Fitting a nanobody to a DUF6966 domain-containing protein

A surface made of helices and a glycine-rich loop poses a mixed chemical problem. Nonpolar side chains lie beside charged ones, and the glycines offer little but backbone, so a partner must displace water without leaving polar groups unpaired. The target here, a DUF6966 domain-containing protein from an unclassified Arthrobacter, presents such a site. Every structure and outcome below comes from computational prediction, and none has been measured.

Target sequence: MEILSPAAEVSALNIQQPVEEIRDEILSAAAAVRAAARLENDEWRSGVAARIEELFAGVTEAGDLRERAADCLGLYGGMGSFSDVGTELMSDAVSKLRVPLVRARAFEAE

Starting nanobody: QVQLVESGGGLVQAGGSLRLSCVVSGSVFRKSSVGWYRQAPGKQRELVAAIFPLGVPRYVDSVKGRFTISKDNAKKTVYLQMNSLKPEDTADYFCNLYYHGDGDIDVWGQGTQVTVSS

This is the structural model for those sequences.
């Protein structure tokens, strides 16, 4: 289907509200954090990233997506937290992971 | 309103042990990051050990293998078991709770002094 009416576009958007797309963005960003952590010998952040990957693997329900994202966002902020980093590489990776987590927590199924 | 009360500090000889306790009031404890921080005279406050959501507990390198942080959700209490204490561990120890919610909560206790004599 290459050309869509306004009503068909709304219907396609409703069909394309997949929990799995946001989940996969989180998994990809978490893998990038883990890779950066391993390059910098940051065992703690490598372990946190691996736990995030485990947590989101196979998520298909909006409620699970929201709840697990809310738990992960607790990692951001506070002295010595996950986001309190001293390198540009890690700061970029951690910040990029936050984006899909925020979208996941705010996810509304239509 | 969240409040934190530290206890368990004191004077101990090098090689000794102490256990710090931080009792938290309020409903956000379970989902909060909680941890212990310390400040020696003339120095900046630094992380000692914290339990963040999802993750392995975090320790500063100088205490790894000697200190253990634990969290009891039923008692809303965070513990820091300090073994093999050194004079360099002498500091005022503060409990911190951080909660990321609709608004962030960042609360500190009043502190408990740990003095390690040689």
């Amino acid at each position: 289907m290459e050309i869509l009416s306004p009503a068909a576009e709304v219907s396609a958007l409703n069909i394309q509200q997949p929990v799995e797309e946001i989940r996969d963005e989180i998994l990809s960003a978490a893998a990038a954090v883990r890779a950066a952590a391993r390059l910098e010998n940051d065992e703690w952040r490598s372990g946190v990233a691996a736990r995030i990957e485990e947590l989101f693997a196979g998520v298909t329900e909006a409620g699970d997506l929201r709840e697990r994202a809310a738990d992960c966002l607790g990692l951001y902020g506070g002295m010595g937290s996950f986001s309190d980093v001293g390198t540009e590489l890690m700061s970029d990776a951690v910040s990029k992971l936050r984006v899909p987590l925020v979208r996941a927590r705010a996810f509304e199924a239509e | 309103q969240v409040q934190l009360v530290e206890s368990g500090g004191g004077l101990v000889q090098a090689g000794g042990s102490l256990r710090l306790s931080c009792v938290v009031s309020g409903s956000v404890f379970r989902k909060s990051s909680v941890g212990w921080y310390r400040q020696a005279p003339g120095k900046q406050r630094e992380l000692v050990a914290a339990i963040f959501p999802l993750g392995v507990p975090r320790y500063v390198d100088s205490v790894k293998g000697r200190f253990t942080i634990s969290k009891d959700n039923a008692k809303k209490t965070v513990y820091l078991q300090m073994n093999s204490l050194k004079p360099e561990d002498t500091a005022d120890y503060f409990c911190n709770l951080y909660y990321h919610g609709d608004g962030d909560i960042d609360v500190w206790g009043q502190g408990t002094q740990v003095t390690v004599s040689s």

Residues are numbered sequentially along each chain, not by an antibody scheme. Substitutions are always in the nanobody, mostly in its binding loops CDR1, CDR2 and CDR3. Each trial modifies the running best, initially the starting design, and is compared with it.

The first trial is S33N+R58H+H100N. In CDR1, S33 hydrogen bonds to the backbone of target G74. In CDR2, R58 lies against target W44 and bonds to the G80 backbone, while H100 in CDR3 touches target L73. The combination is computed to be strongly unfavorable. No reliable binding geometry emerges, so the loss cannot be traced to one substitution.

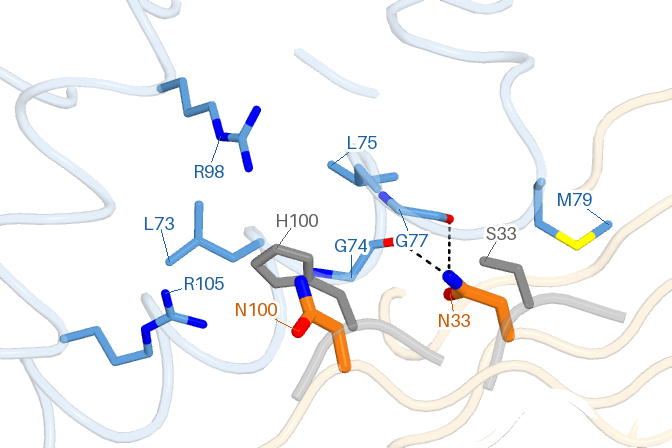
H100N and S33N near target L73, G74 and L75, with old side chains gray, new ones orange and target residues blue. Here and below, any dashes link polar atoms that lie close in one sampled model; the text follows the consensus of the predictions, so the two can differ.

F52Y+L54F+G55R alters CDR2. F52 rests on target W44, G80 and S81, L54 touches target C72 and bonds through its backbone to R51, and G55 has no lasting contact. This variant is predicted to bind more weakly. The new F54 spreads across target V48, L55, L75 and their neighbors, but binder P53 loses its packing and binder V56 its backbone bond to target W44. The added bulk may displace the loop.

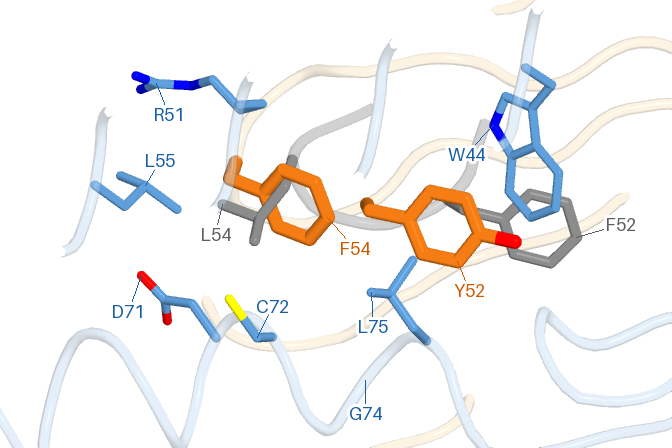
L54F and F52Y beside target W44, R51, L55 and L75.

F52D+P53L+H100N replaces the same phenylalanine, the CDR2 proline lying on target G74 and L75, and the histidine on target L73. The result is computed to be favorable and becomes the running best. D52 hydrogen bonds to target W44, L53 keeps the proline's partners, and N100 touches target G74 and bonds to the Y76 backbone. Pairing a carboxylate with the indole NH of tryptophan plausibly helps, although no substitution is tested alone.

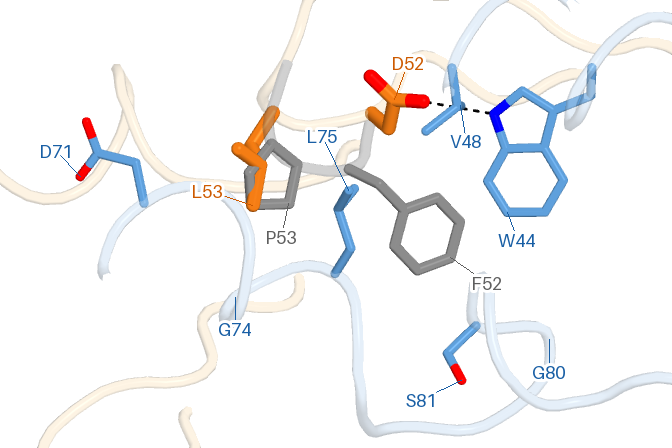
F52D and P53L beside target W44, D71, G74 and L75.

N100L removes the asparagine that has just reached target G74 and Y76. The design is predicted to bind more tightly, and leucine is carried forward. It covers target L73 and G74, while binder K31 gains a salt bridge to target E67, and binder K31 and L53 both meet target D71. Nonpolar packing, with these adjustments nearby, appears to outweigh the lost hydrogen bond.

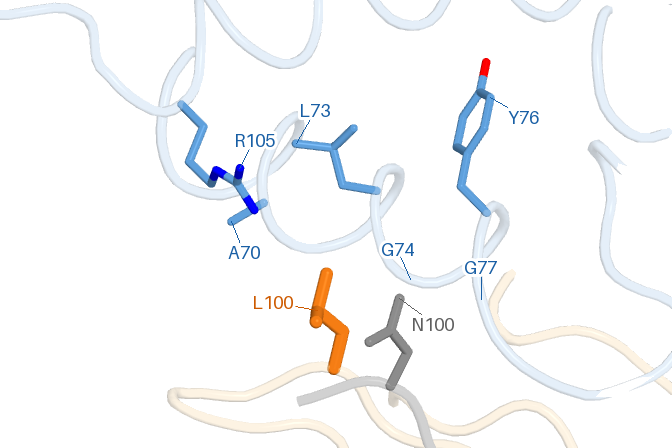
N100L among target L73, G74 and Y76.

R58N+L100N+G103Y changes the arginine on target W44 and G80, the leucine on target L73 and G74, and a CDR3 glycine with no stable partner. Predicted binding is much weaker. N58 keeps target W44 but loses the backbone bond, N100 only grazes the surface, and Y103 finds no partner. The binder K31 salt bridge also goes, so reversing the previous gain probably explains part of the loss.

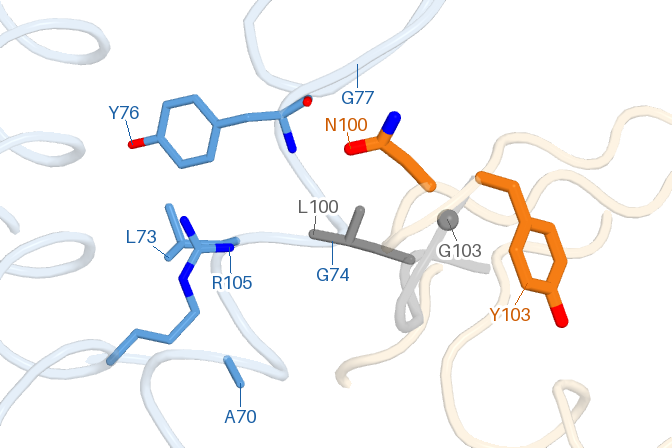
L100N and G103Y with target L73, G74, Y76 and G77.

In V56S+Y98W+L100N, the same reversal accompanies changes to CDR2 V56, which sits on target W44, G47 and V48, and CDR3 Y98, which covers target G74, G77 and G78. The set is computed to be strongly unfavorable, and the nanobody cannot be placed with confidence. Disturbing several packing sites together may be more than the interface tolerates.

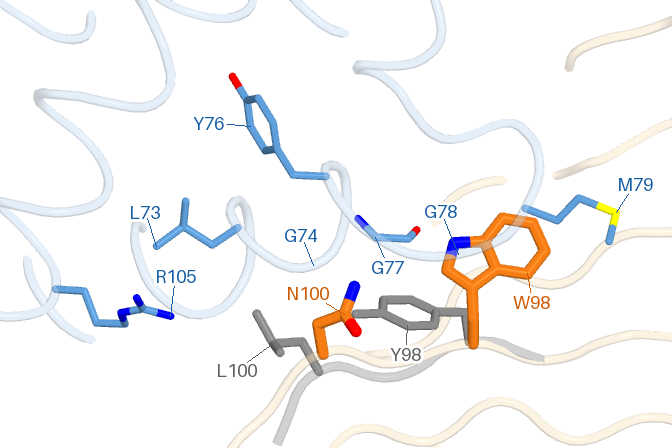
L100N and Y98W, laid onto the earlier design's pose, near target L73, G74, G77 and G78.

L54I+R58N+L100G replaces the leucine now on target R51 and L75, the arginine on target W44 and G80, and the leucine on target L73 and G74. The variant is predicted to bind much more weakly. I54 additionally reaches target L55 and D71, but N58 lacks the backbone bond, G100 makes no lasting contact and the binder K31 salt bridge disappears. These losses may outweigh any added packing.

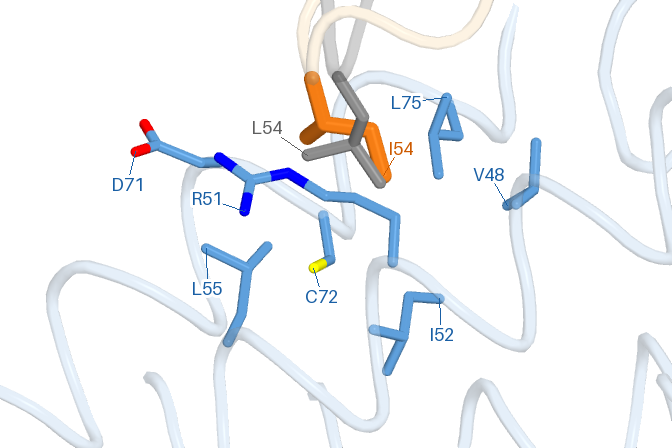
L54I among target R51, L55, D71 and L75.

S33N+P57V+R58H changes a serine that by now has no stable contact, a CDR2 proline that grazes target W44, and the arginine on target W44 and G80. The combination is computed to be favorable, and all three enter the running best. N33 bonds to the target G74 backbone, H58 lies against target W44, V57 stays peripheral, and binder framework R45 meets target M79. The recovered hydrogen bond may contribute. S33N and R58H also appear in the unfavorable first trial, which suggests that their value depends on the surrounding sequence.

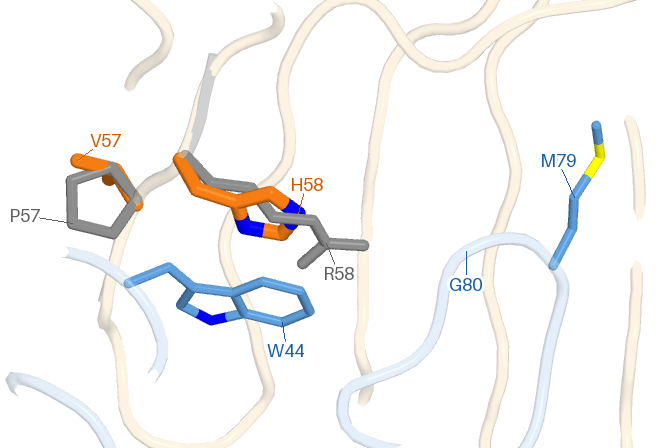
R58H and P57V near target W44, M79 and G80.

D52K+L54I+L100T exchanges the aspartate bonded to target W44, the leucine on target R51 and L75, and the leucine on target L73 and G74. This design is predicted to bind far more weakly. K52 still touches target W44 but cannot accept its hydrogen bond, T100 scarcely reaches the target, and binder N33 loses its backbone bond. Broader contact by I54 again seems unable to compensate.

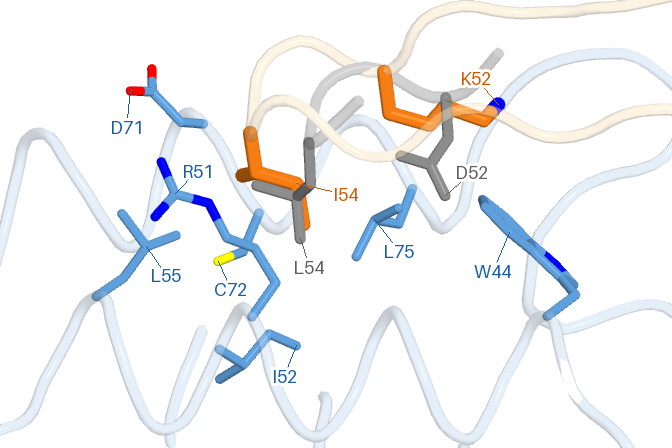
L54I and D52K beside target W44, R51, L55 and L75.

L54G removes only the side chain resting on target R51 and L75. The substitution is computed to be strongly unfavorable, leaving no dependable model of the complex. Leucine probably anchors CDR2, whereas glycine would leave a gap and loosen the loop.

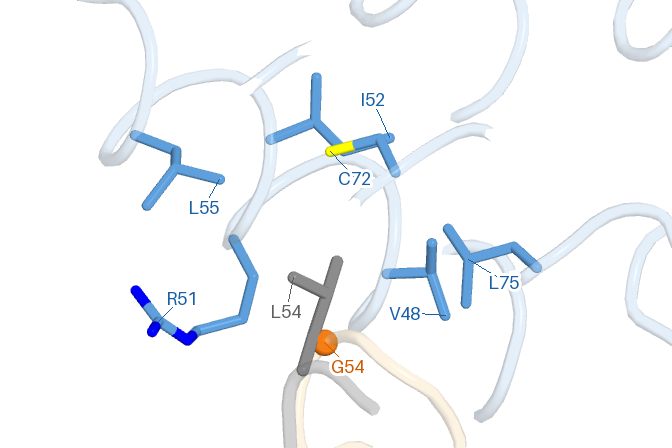
L54G, laid onto the earlier design's pose, near target R51, C72 and L75.

Y98D replaces the ring lying over target G74, G77 and G78. Much weaker binding is predicted. D98 gains a hydrogen bond to the target G78 backbone, but the ring's packing is gone, and binder R45, L53 and L100 each lose a contact. Glycines expose flat peptide groups, which likely suit an aromatic face better than a small charged group.

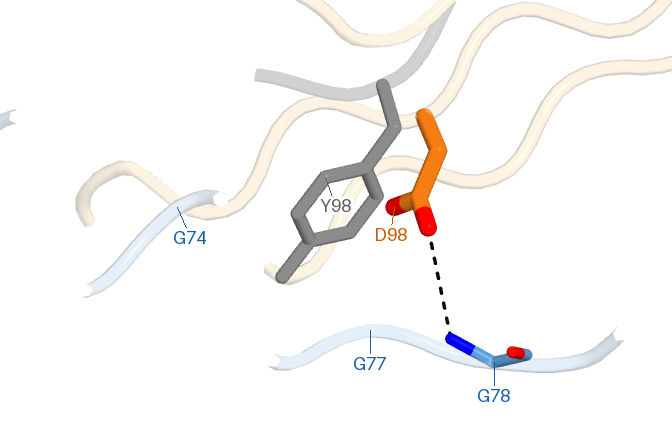
Y98D beside target G74, G77 and G78.

V56A trims the valine seated on target W44, G47 and V48. It is computed to be highly unfavorable, and the bound arrangement becomes uncertain. Valine's methyl groups probably fill the hollow that glycine leaves on the target helix, which alanine is too short to do.

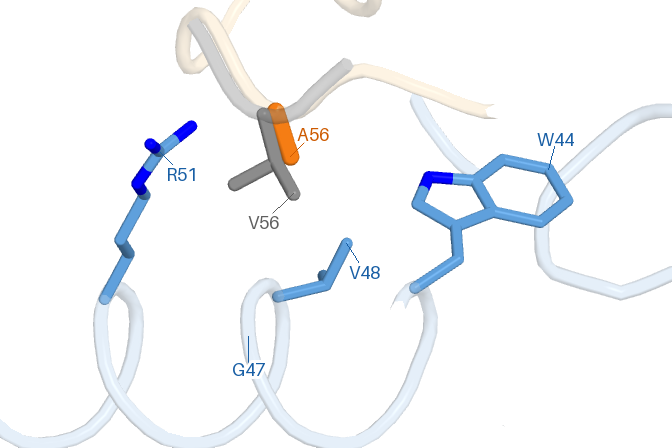
V56A beside target W44, G47, V48 and R51.

L54Q+H58Y+Y98D alters the leucine on target R51 and L75, the histidine on target W44 and the tyrosine over the target's glycines. The variant is predicted to bind far more weakly and has no well-defined placement. Y98D is costly alone and could account for this, so little can be inferred about the other two.

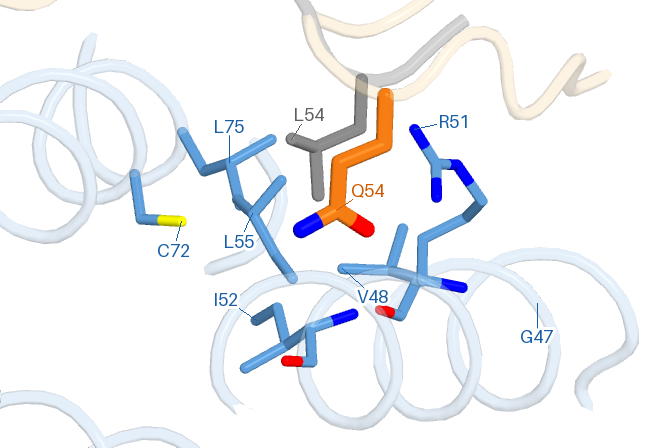
L54Q, laid onto the earlier design's pose, near target V48, R51 and L75.

N33V+L53M+V56R replaces the asparagine bonded to target G74, the leucine on target D71, G74 and L75, and the valine on target W44, G47 and V48. The computed effect is strongly unfavorable, with no trustworthy structure to inspect. Valine cannot make asparagine's side-chain hydrogen bond, and arginine would bring bulk and like charge near target R51. Either could contribute.

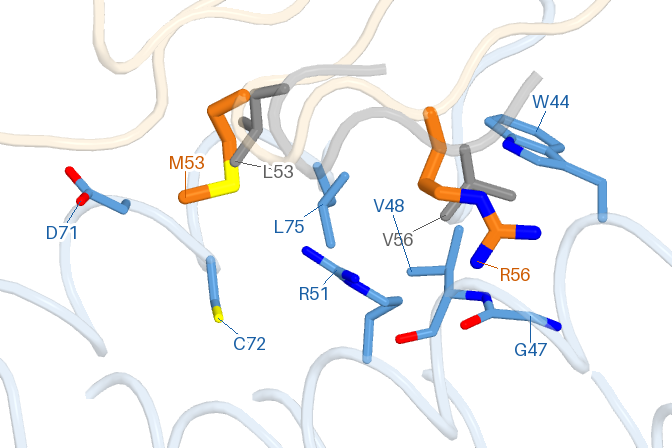
V56R and L53M near target W44, R51, D71 and L75.

V57L+H58W+Y98T changes the valine that brushes target W44, the histidine resting on that tryptophan, and the tyrosine on the target's glycines. The design is predicted to bind much more weakly, and its contacts cannot be assigned reliably. Loss of the tyrosine ring is a plausible cause, consistent with Y98D, though crowding by W58 is also possible.

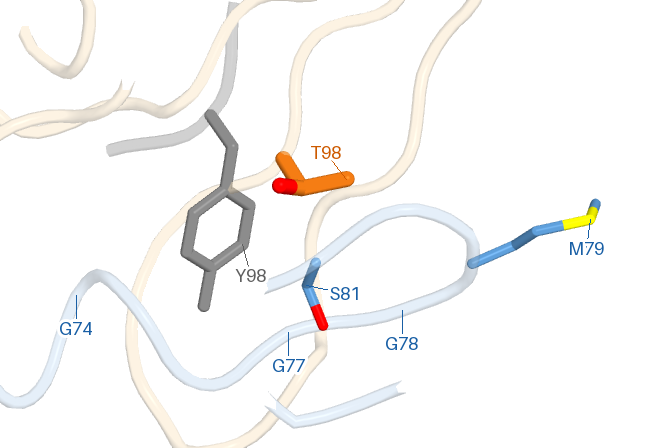
Y98T near target G74, G77, G78 and M79.

L54M puts an unbranched nonpolar chain in place of the leucine on target R51 and L75. It is computed to be unfavorable, though less so than glycine. M54 keeps both partners, adds target I52 and C72, and bonds through its backbone to target R51, while binder V56 loses target G47. Methionine's flexibility or a small shift of the loop may cost more than the new contacts return.

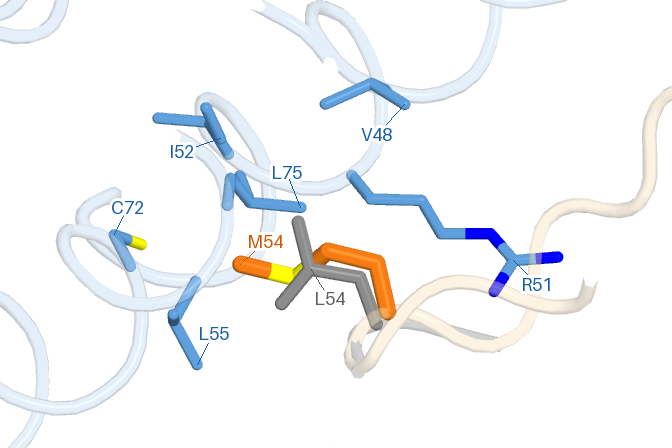
L54M among target R51, I52, C72 and L75.

L100I moves the branch point of the side chain covering target L73 and G74. The isomer is predicted to bind more weakly. I100 retains only target G74, and binder Y37 and R45 lose their hold on target M79. Branching next to the backbone seems to shorten the reach and alter how the framework sits.

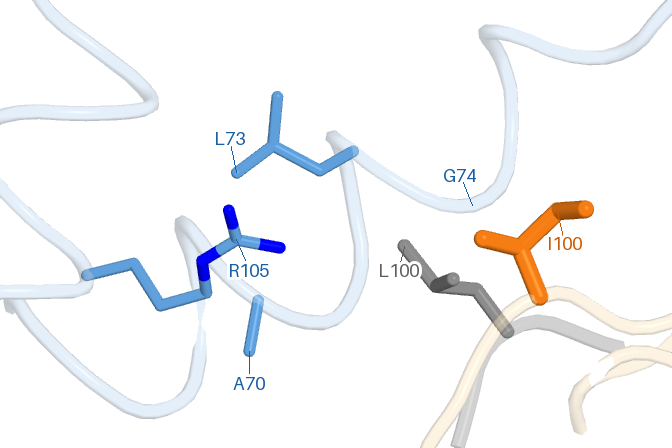
L100I beside target A70, L73, G74 and R105.

The best design overall comes from the eighth trial. It carries S33N+F52D+P53L+P57V+R58H+H100L and is predicted to bind much more tightly than the starting nanobody, with a confidently modelled interface.

Final nanobody: QVQLVESGGGLVQAGGSLRLSCVVSGSVFRKSNVGWYRQAPGKQRELVAAIDLLGVVHYVDSVKGRFTISKDNAKKTVYLQMNSLKPEDTADYFCNLYYLGDGDIDVWGQGTQVTVSS

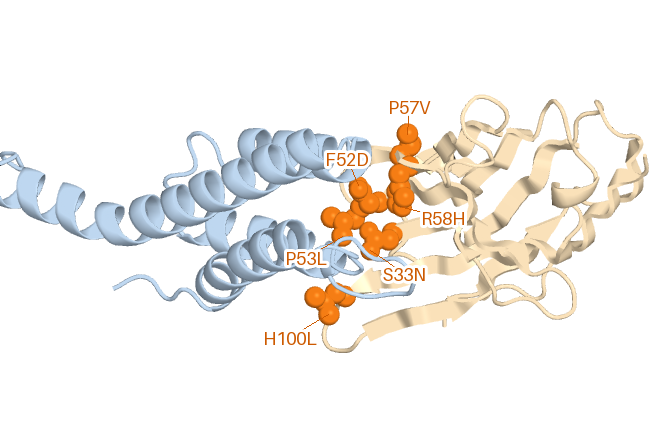
The final complex, with the target pale blue, the binder pale orange and side chains that differ from the start as orange spheres.

For this target, the predictions favor closely fitted nonpolar and aromatic side chains. Single substitutions give the clearest support to four binder residues: L54 against target R51 and L75, V56 against target W44, G47 and V48, Y98 over the target's glycines, and L100 against target L73 and G74.

Around these, the favored design has a hydrogen bond acceptor at binder position 52 and a histidine at 58, both facing target W44, with a leucine at 53 and an amide at 33 meeting target G74. These choices are supported only in combination. Binder K31 pairs with target E67 and D71, and framework Y37, R45 and W108 surround target M79.

The predictions argue against shrinking binder positions 54 and 56, trading the ring at 98 for a small polar group, or making 100 polar. Even conservative replacements of the leucines at 54 and 100 are computed to be unfavorable, so shape appears to matter as well as hydrophobicity, and touching more of the target does not by itself improve a design.